Interviewer: The target is DUF7448 domain-containing protein, possibly just one domain of it: MVVEMADIKEILGKTIWSIDGLESGSEEFTFRFSDGCSIKFLHYQDCCEDVYVNDVCGYALDLVGFPLLVAREADGQQDPVDADSYTWTFYEFATNKGSVTVRWLGISNGYYSEAVDYNFSSASEVAA

The starting antibody Fv, numbered sequentially along each chain, is: VH: EVQLVESGGVLVKPGGSLKLSCAASGFTIDDYVMSWVRQTPEKRLEWVATIFPGGGPVYYTDDVKGRFTVSRDNARNNLFLQMSHLRSEDTGIYYCSRYGDSYSMDFWGRGTTLTVSS VL: DIQMTQSPTSLSVSVGETVTITCRISENKISPFAWYQQKEGKSPQLLVYAADYLADGVPSRFSGSGSGTQYSLKINSLQSEDFGNYYCQHLEFETGTFGGGTKVEIK

In silico complex, binder last:
């Protein structure tokens, strides 16, 4: 059912059918692929850290209906944040229609993980 | 050339049962996501059910769950809609449709008319 | 559950006018979005897919746009063959919700 995914690049070539939750302020979002599999981006909460999607640049609908050509953790501008500890995490996704950059912000007192997690889920059961 | 031809629509009394057929040609039905869509007398389009290829799942609108069953016969390249406990609200023109590569219904059949009336 | 409001319900227009049909969905779910045209006595036909791509053979006077919760179909310089009903559809993996339809008829 749940499969550990060593590298986000493993979704390259998959076609996204739908996207749920990809907007500023979200604590998770999900790509549902045309083969029924899905990948969820989230943060497994430990305590007191705050990890969320800060902003989305590009048109998310451009990712739907075409094979993914780019799926990677990217480098980006590290805007200063007034917190004891913070981490910016960037993802870039693209199809031949367009590209989307997702910027996550993790904030803590430096004692908790600020990382973005993701998990891969298999397709739904076939009706018998 | 892609064609979809629905058949089996008739007048049925409430509570009755009926099986609709959709004969596909020009493509292999089990390679595509297929749907049933009905059009009410008021011209509204209502999604009824979707069947995914290769033994994939079947999804139904809530209104028909437990009453309708979609199946396919790959040897004859046919899609079926088995209906039971029919209600007057089931009256309409029933289309089968194919999802194209864009995940939109790129081909529709000509429709078959079901009337559920006393 | 996705609810969809398509407006207007009907339009009475003359050849050469520009029309816009709008669909609003109740949730910001990013899924395939399509427009269909149905002429009197015919089956629906795909007009626009992926919100803004024209299906094969569709004249360039048609255009689709939108994302998120609001989508539009525009017909520039409407022709006599464009009269009929228009439907939007939001296609989630487990459902395929249609808008209520827009009847476009001659004034």
């Amino acid at each position: 059912m749940v499969v550990e995914m060593a590298d986000i690049k493993e979704i390259l070539g998959k076609t996204i059918w739908s996207i749920d939750g990809l907007e500023s302020g979200s604590e998770e979002f999900t790509f549902r692929f045309s083969d029924g599999c899905s990948i969820k981006f989230l943060h497994y909460q430990d305590c007191c850290e705050d990890v969320y999607v800060n902003d989305v640049c590009g048109y998310a609908l451009d990712l739907v209906g075409f094979p993914l050509l780019v799926a990677r953790e990217a480098d980006g501008q590290q805007d200063p944040v007034d917190a004891d500890s913070y981490t910016w995490t960037f993802y870039e996704f693209a199809t031949n229609k367009g590209s989307v950059t997702v910027r996550w912000l993790g904030i803590s007192n430096g004692y908790y993980s600020e990382a973005v997690d993701y998990n891969f889920s298999s397709a739904s059961e076939v009706a018998a | 050339e892609v064609q979809l031809v629905e058949s089996g629509g008739v007048l049925v009394k409430p509570g009755g049962s009926l099986k609709l057929s959709c004969a596909a040609s020009g493509f292999t039905i089990d390679d595509y996501v297929m749907s049933w869509v009905r059009q009410t007398p008021e011209k509204r389009l209502e999604w009824v059910a979707t069947i995914f290829p290769g033994g994939g799942p079947v999804y139904y609108t809530d209104d028909v769950k437990g009453r309708f069953t979609v199946s396919r016969d790959n040897a004859r390249n046919n899609l079926f809609l088995q209906m039971s406990h029919l209600r007057s609200e089931d009256t309409g023109i029933y289309y089968c449709s194919r999802y194209g590569d864009s995940y939109s219904m790129d081909f529709w059949g000509r429709g078959t008319t079901l009337t559920v009336s006393s | 559950d996705i609810q969809m409001t398509q407006s207007p319900t009907s339009l009475s227009v003359s050849v050469g006018e520009t029309v816009t049909i709008t669909c609003r969905i109740s949730e910001n779910k990013i899924s395939p979005f399509a427009w269909y045209q149905q002429k009197e006595g015919k089956s629906p036909q795909l007009l626009v897919y992926a919100a803004d791509y024209l299906a094969d053979g569709v004249p360039s006077r048609f255009s689709g746009s939108g994302s998120g919760t609001q989508y539009s179909l525009k017909i520039n310089s409407l022709q006599s063959e464009d009269f009929g009903n228009y439907y939007c559809q939001h296609l989630e993996f487990e459902t395929g919700t249609f808008g209520g339809g827009t009847k476009v008829e001659i004034k």

Designer: All structures and binding effects here are predicted from computer models, not measured.

Interviewer: What happens with heavy-chain Y103V + light-chain F93M?

Designer: The candidate ranks higher and becomes the incumbent. In CDR-H3, Tyr103 touches target Thr15, Trp17, Ser34 and Gly65, hydrogen-bonding to Ser34; valine keeps only Trp17. In CDR-L3, methionine retains target Trp17 and Arg32 but releases Ser34 and Gly36. New contacts appear elsewhere, including heavy-chain Pro57 against target Ala127. Smaller or more flexible side chains may let the loops settle, though neither mutation can be credited alone.

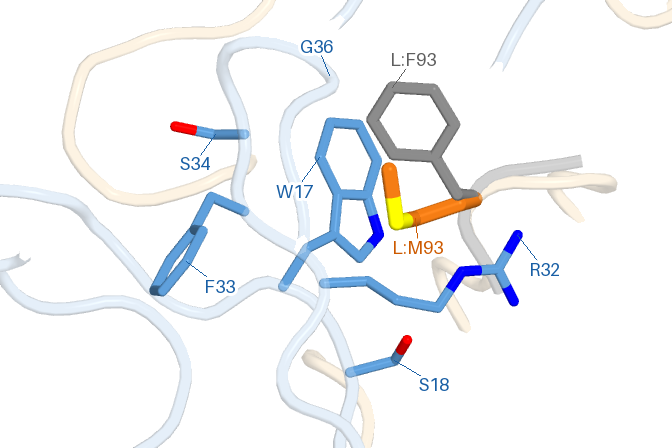
Light-chain F93M near target Trp17, Arg32 and Ser34, with the old side chain gray, the new one orange and target residues blue. The close-ups each come from a single predicted structure, whose polar contacts are dashed; the text counts only contacts that most of the models share.

Interviewer: And heavy-chain S102Q + light-chain P32F?

Designer: A large predicted loss, with no reliable binding arrangement. In the incumbent, Ser102 grazes target Gly65, while Pro32 in CDR-L1 rests against target Trp17 and Val64. Replacing a compact, rigid proline with phenylalanine could disrupt that fit, but glutamine may contribute too.

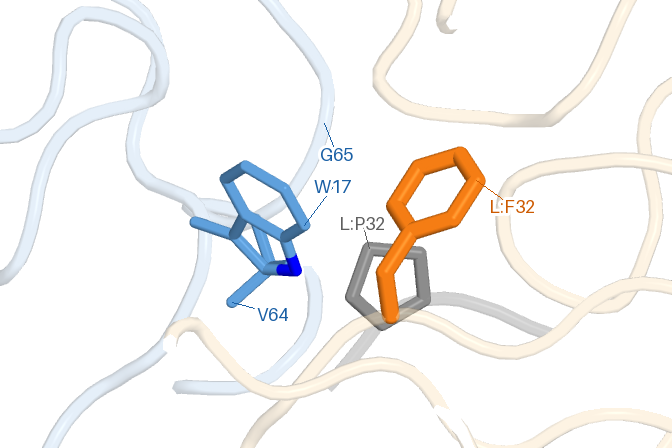
Light-chain P32F beside target Trp17, Val64 and Gly65.

Interviewer: How does heavy-chain P57D + S102R fare?

Designer: It ranks lower. Arginine reaches target Phe66, but aspartate in CDR-H2 gives up proline's contact with target Ala127, and heavy-chain Phe52 leaves target Ser34. A carboxylate seems poorly suited to that nonpolar spot, although the two effects aren't separated.

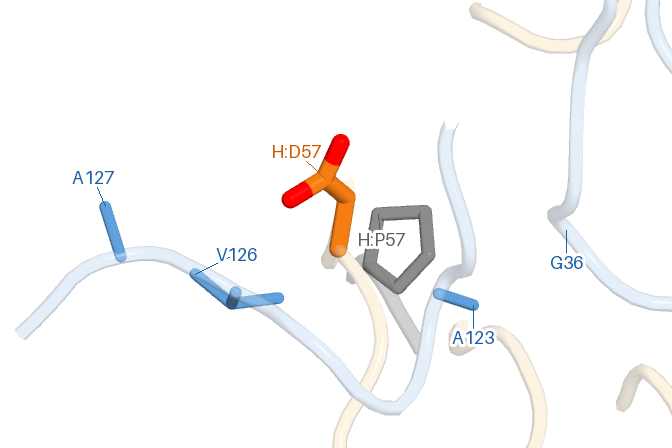
Heavy-chain P57D with target Ala123, Val126 and Ala127.

Interviewer: What about heavy-chain V33Y + V103Y?

Designer: The modelled interaction gets weaker. Tyr103 regains its original contacts. Tyr33 in CDR-H1 keeps valine's contact with target Trp17 and adds a hydrogen bond to the target's Ser34 backbone. However, heavy-chain Phe52 loses target Trp17, Ser34 and Gly36, suggesting that the added rings crowd out a useful neighbour.

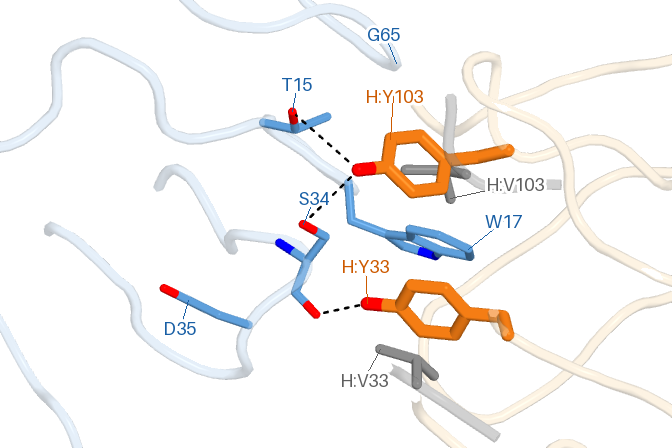
Heavy-chain V33Y + V103Y around target Thr15, Trp17 and Ser34.

Interviewer: What does light-chain E92G do?

Designer: The ranking holds about level, so the incumbent stays. This CDR-L3 glutamate only brushes target Trp17, whereas glycine hydrogen-bonds to it through the backbone. Meanwhile, heavy-chain Phe52 loses target Gly36. The glutamate side chain appears dispensable.

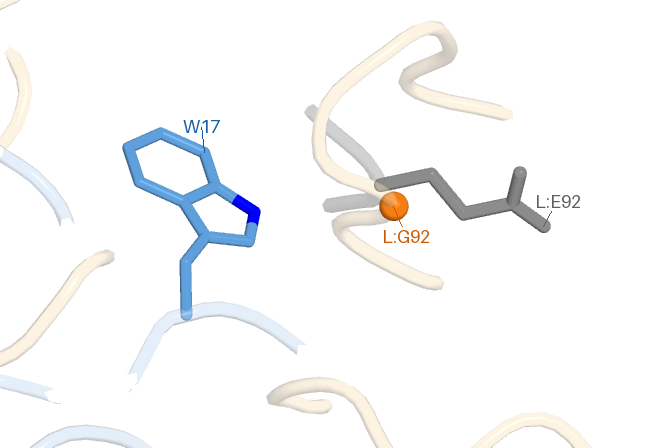
Light-chain E92G next to target Trp17.

Interviewer: And heavy-chain S102H?

Designer: That brings a predicted gain and is carried forward. Where serine hardly reaches target Gly65, histidine lies against both Gly65 and Phe66. Its ring probably fills unused space beside the target's aromatic side chain.

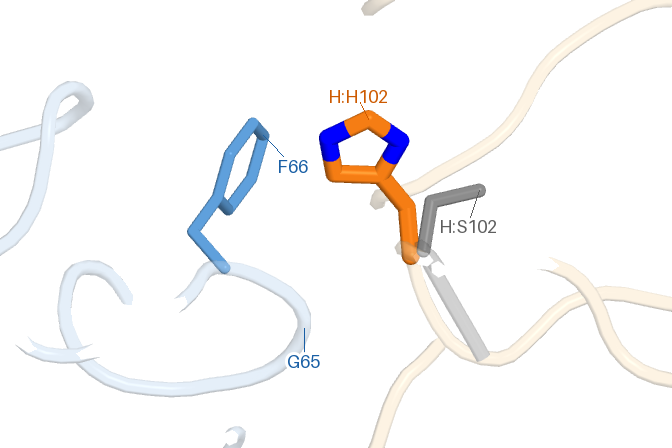
Heavy-chain S102H with target Gly65 and Phe66.

Interviewer: How about light-chain Y53Q?

Designer: There is essentially no predicted change, and tyrosine stays. In CDR-L2 it contacts target Phe66 and Lys97, while glutamine keeps only Phe66. The ring's contact with the lysine apparently contributes little.

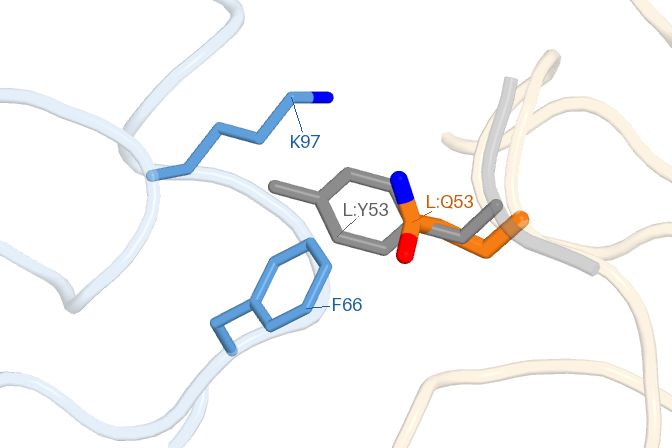
Light-chain Y53Q beside target Phe66 and Lys97.

Interviewer: What comes of heavy-chain H102S + light-chain E92Y?

Designer: It ranks far lower. Returning to serine surrenders histidine's packing on target Gly65 and Phe66. Tyr92 reaches target Asp20 and hydrogen-bonds to it, but neighbouring light-chain Met93 loses target Trp17. The reversion probably explains part of the drop, and the bulky tyrosine may add to it.

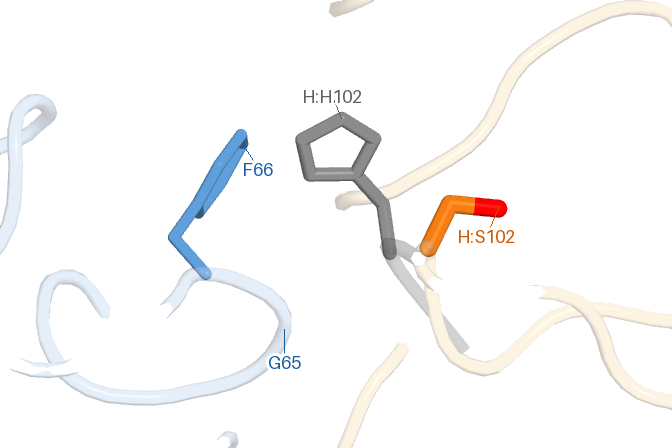
Heavy-chain H102S near target Gly65 and Phe66.

Interviewer: And light-chain M93Q?

Designer: The result is a predicted loss. Methionine's packing against target Trp17 and Arg32 gives way to a backbone hydrogen bond to Trp17. Light-chain Pro32 also loses that tryptophan, and light-chain Leu91 exchanges its hydrogen bond there for packing. Glutamine is similar in length, so its polarity is the likely problem.

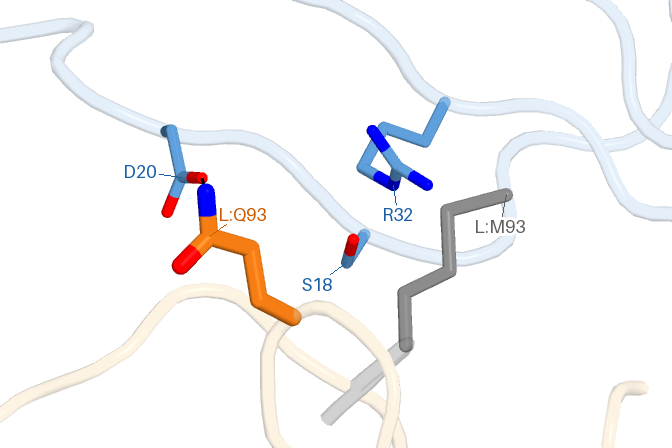
Light-chain M93Q with target Ser18, Asp20 and Arg32, the old binder laid onto the new pose.

Interviewer: Where does light-chain D52Y land?

Designer: Far lower in the ranking. This CDR-L2 aspartate forms a salt bridge with target Lys97. Tyrosine instead contacts target Tyr59 and Leu61, hydrogen-bonding to the former, and light-chain Ala50 loses its backbone hydrogen bond to Lys97. The new contacts seem a poor substitute for holding that positive charge.

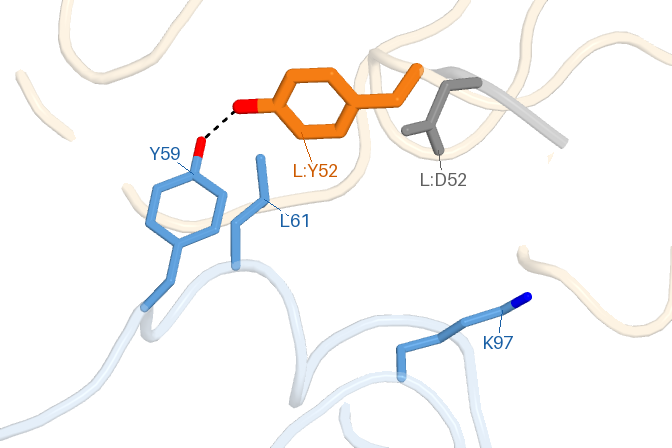
Light-chain D52Y among target Tyr59, Leu61 and Lys97.

Interviewer: What about heavy-chain Y99P + light-chain E94Y?

Designer: The modelled interaction gets much weaker, and the antibody has no dependable placement. The pair removes Tyr99's ring from target Trp17 and Glu94's salt bridge with target Arg32. Proline could also distort CDR-H3. Any of these might be responsible.

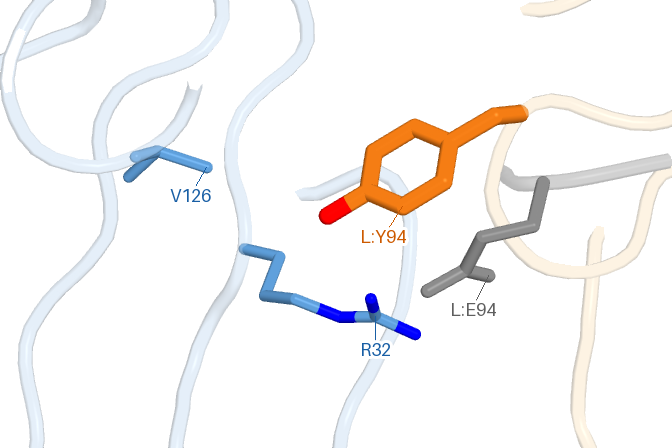
Light-chain E94Y with target Arg32 and Val126, the variant laid onto the earlier design's pose.

Interviewer: And heavy-chain Y99E by itself?

Designer: The predicted loss is large. Glutamate still touches target Trp17, so merely keeping the contact isn't enough. A charged group probably cannot replace an aromatic surface against the tryptophan ring. That fits the proline candidate too, which also lacks the tyrosine.

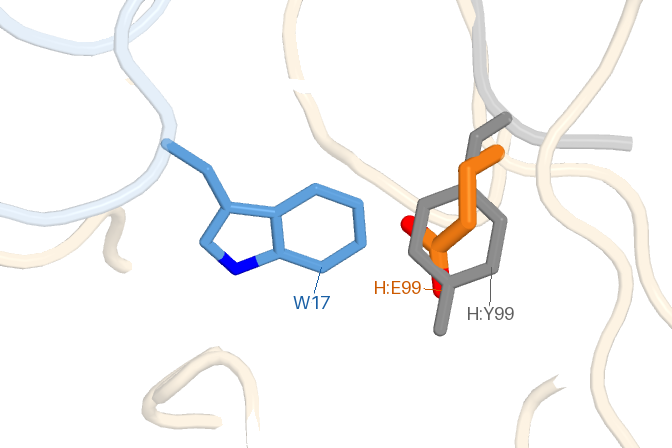
Heavy-chain Y99E beside target Trp17.

Interviewer: How does light-chain L91D do?

Designer: It ranks higher and takes over as the incumbent. Leucine in CDR-L3 holds target Trp17 through a backbone hydrogen bond. Aspartate keeps this and adds packing and a further hydrogen bond. Tryptophan has a ring NH that can donate to a carboxylate, so a well-placed acid may suit it here, unlike at heavy-chain position 99.

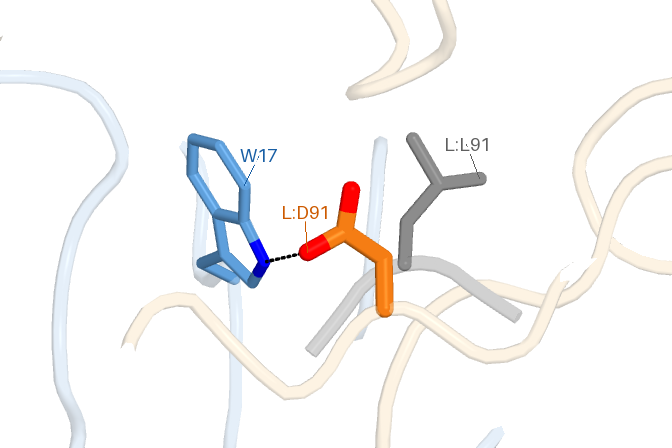
Light-chain L91D with target Trp17.

Interviewer: What follows from light-chain S31A + E92G?

Designer: The modelled interaction gets stronger, and both mutations are kept. Like serine, Ala31 in CDR-L1 only skims target Trp17, Ser18, Leu61 and Val64; Gly92 stays close to Trp17 but leaves Ser18. Light-chain Lys29 gains a salt bridge with target Asp20 and heavy-chain Phe52 reaches target Asp35, although light-chain Asp91 loses its added hydrogen bond. The benefit may be indirect. E92G alone was neutral in an earlier incumbent, but that doesn't establish alanine as the cause.

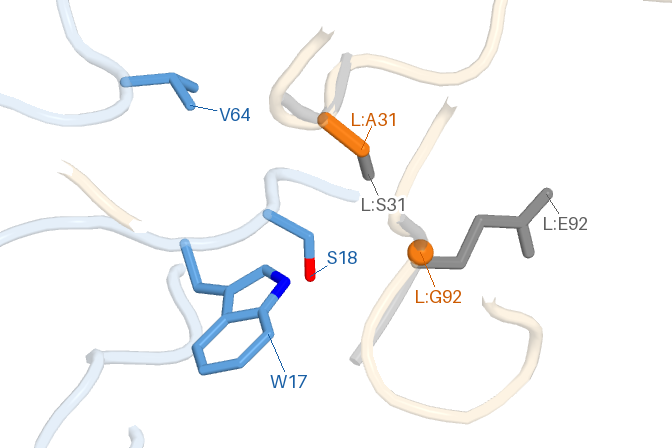
Light-chain S31A + E92G near target Trp17, Ser18 and Val64.

Interviewer: And heavy-chain V103I?

Designer: It ranks about the same, so valine remains. Isoleucine extends beyond target Trp17 to Thr15, Ser34 and Gly65, much as tyrosine does. Covering these residues seems to add little once the tryptophan is engaged.

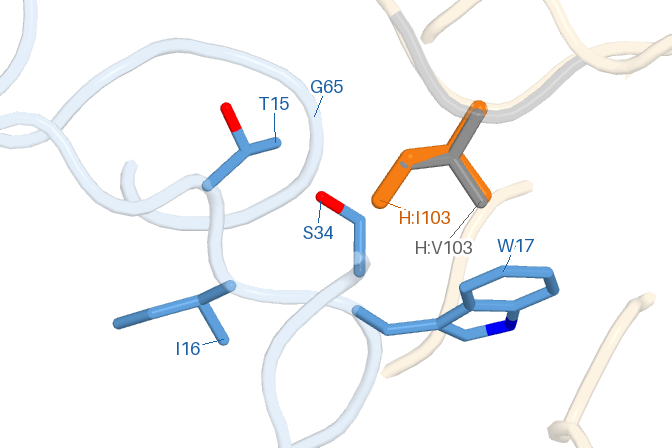
Heavy-chain V103I with target Thr15, Trp17, Ser34 and Gly65.

Interviewer: What about light-chain A31V?

Designer: The prediction hardly moves, and alanine stays. Valine turns a glancing touch on target Ser18 into firmer packing, but the salt bridge from light-chain Lys29 to target Asp20 disappears. The two changes may cancel.

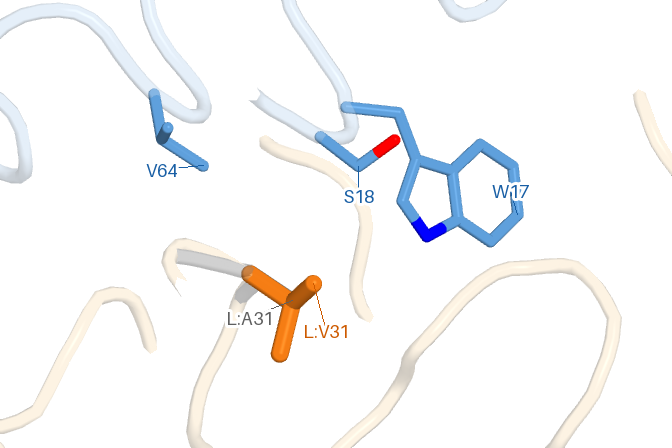
Light-chain A31V beside target Trp17, Ser18 and Val64.

Interviewer: Which design is best overall?

Designer: The incumbent carrying heavy-chain S102H + Y103V and light-chain S31A + L91D + E92G + F93M. It ranks far higher than the start, with a confidently modelled interface: VH: EVQLVESGGVLVKPGGSLKLSCAASGFTIDDYVMSWVRQTPEKRLEWVATIFPGGGPVYYTDDVKGRFTVSRDNARNNLFLQMSHLRSEDTGIYYCSRYGDHVSMDFWGRGTTLTVSS VL: DIQMTQSPTSLSVSVGETVTITCRISENKIAPFAWYQQKEGKSPQLLVYAADYLADGVPSRFSGSGSGTQYSLKINSLQSEDFGNYYCQHDGMETGTFGGGTKVEIK

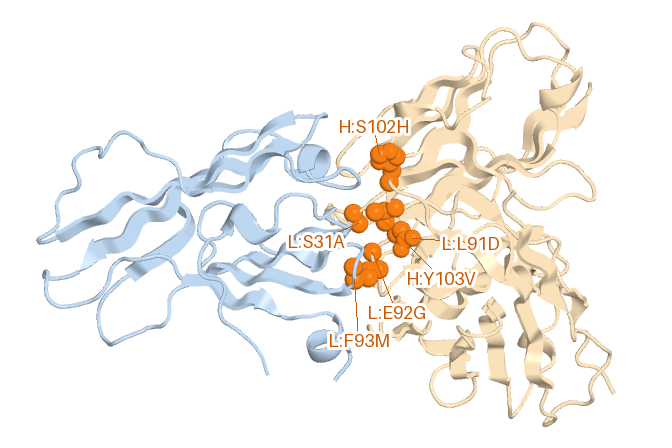
The whole final complex, with the target pale blue, the binder pale orange and side chains that differ from the start as orange spheres.

Interviewer: What does this target want from a binder?

Designer: The predictions favor enclosing Trp17, on a target strand, with both chains. Heavy-chain Val33, Phe52, Tyr99 and Val103 and light-chain Pro32 and Met93 supply mostly nonpolar surfaces, while light-chain Asp91 provides a polar partner. Position 99 appears to need its ring, whereas valine or isoleucine suffices at 103.

Around that centre, they favor histidine at heavy-chain 102 against target Gly65 and Phe66, and acids at light-chain 52 and 94 facing target Lys97 and Arg32, with the clearer evidence for 52. The best model also pairs light-chain Lys29 with target Asp20, joins the backbones of light-chain Ile30 and target Ile19, and rests heavy-chain Pro57 on the helical target residues Val126 and Ala127. Small side chains suit light-chain 31 and 92.

The predictions discourage a charge in place of heavy-chain Tyr99, a polar amide at light-chain 93, and giving up the salt bridge to target Lys97. Added bulk around target Trp17 also looks risky, since new contacts can come at the expense of a neighbour's.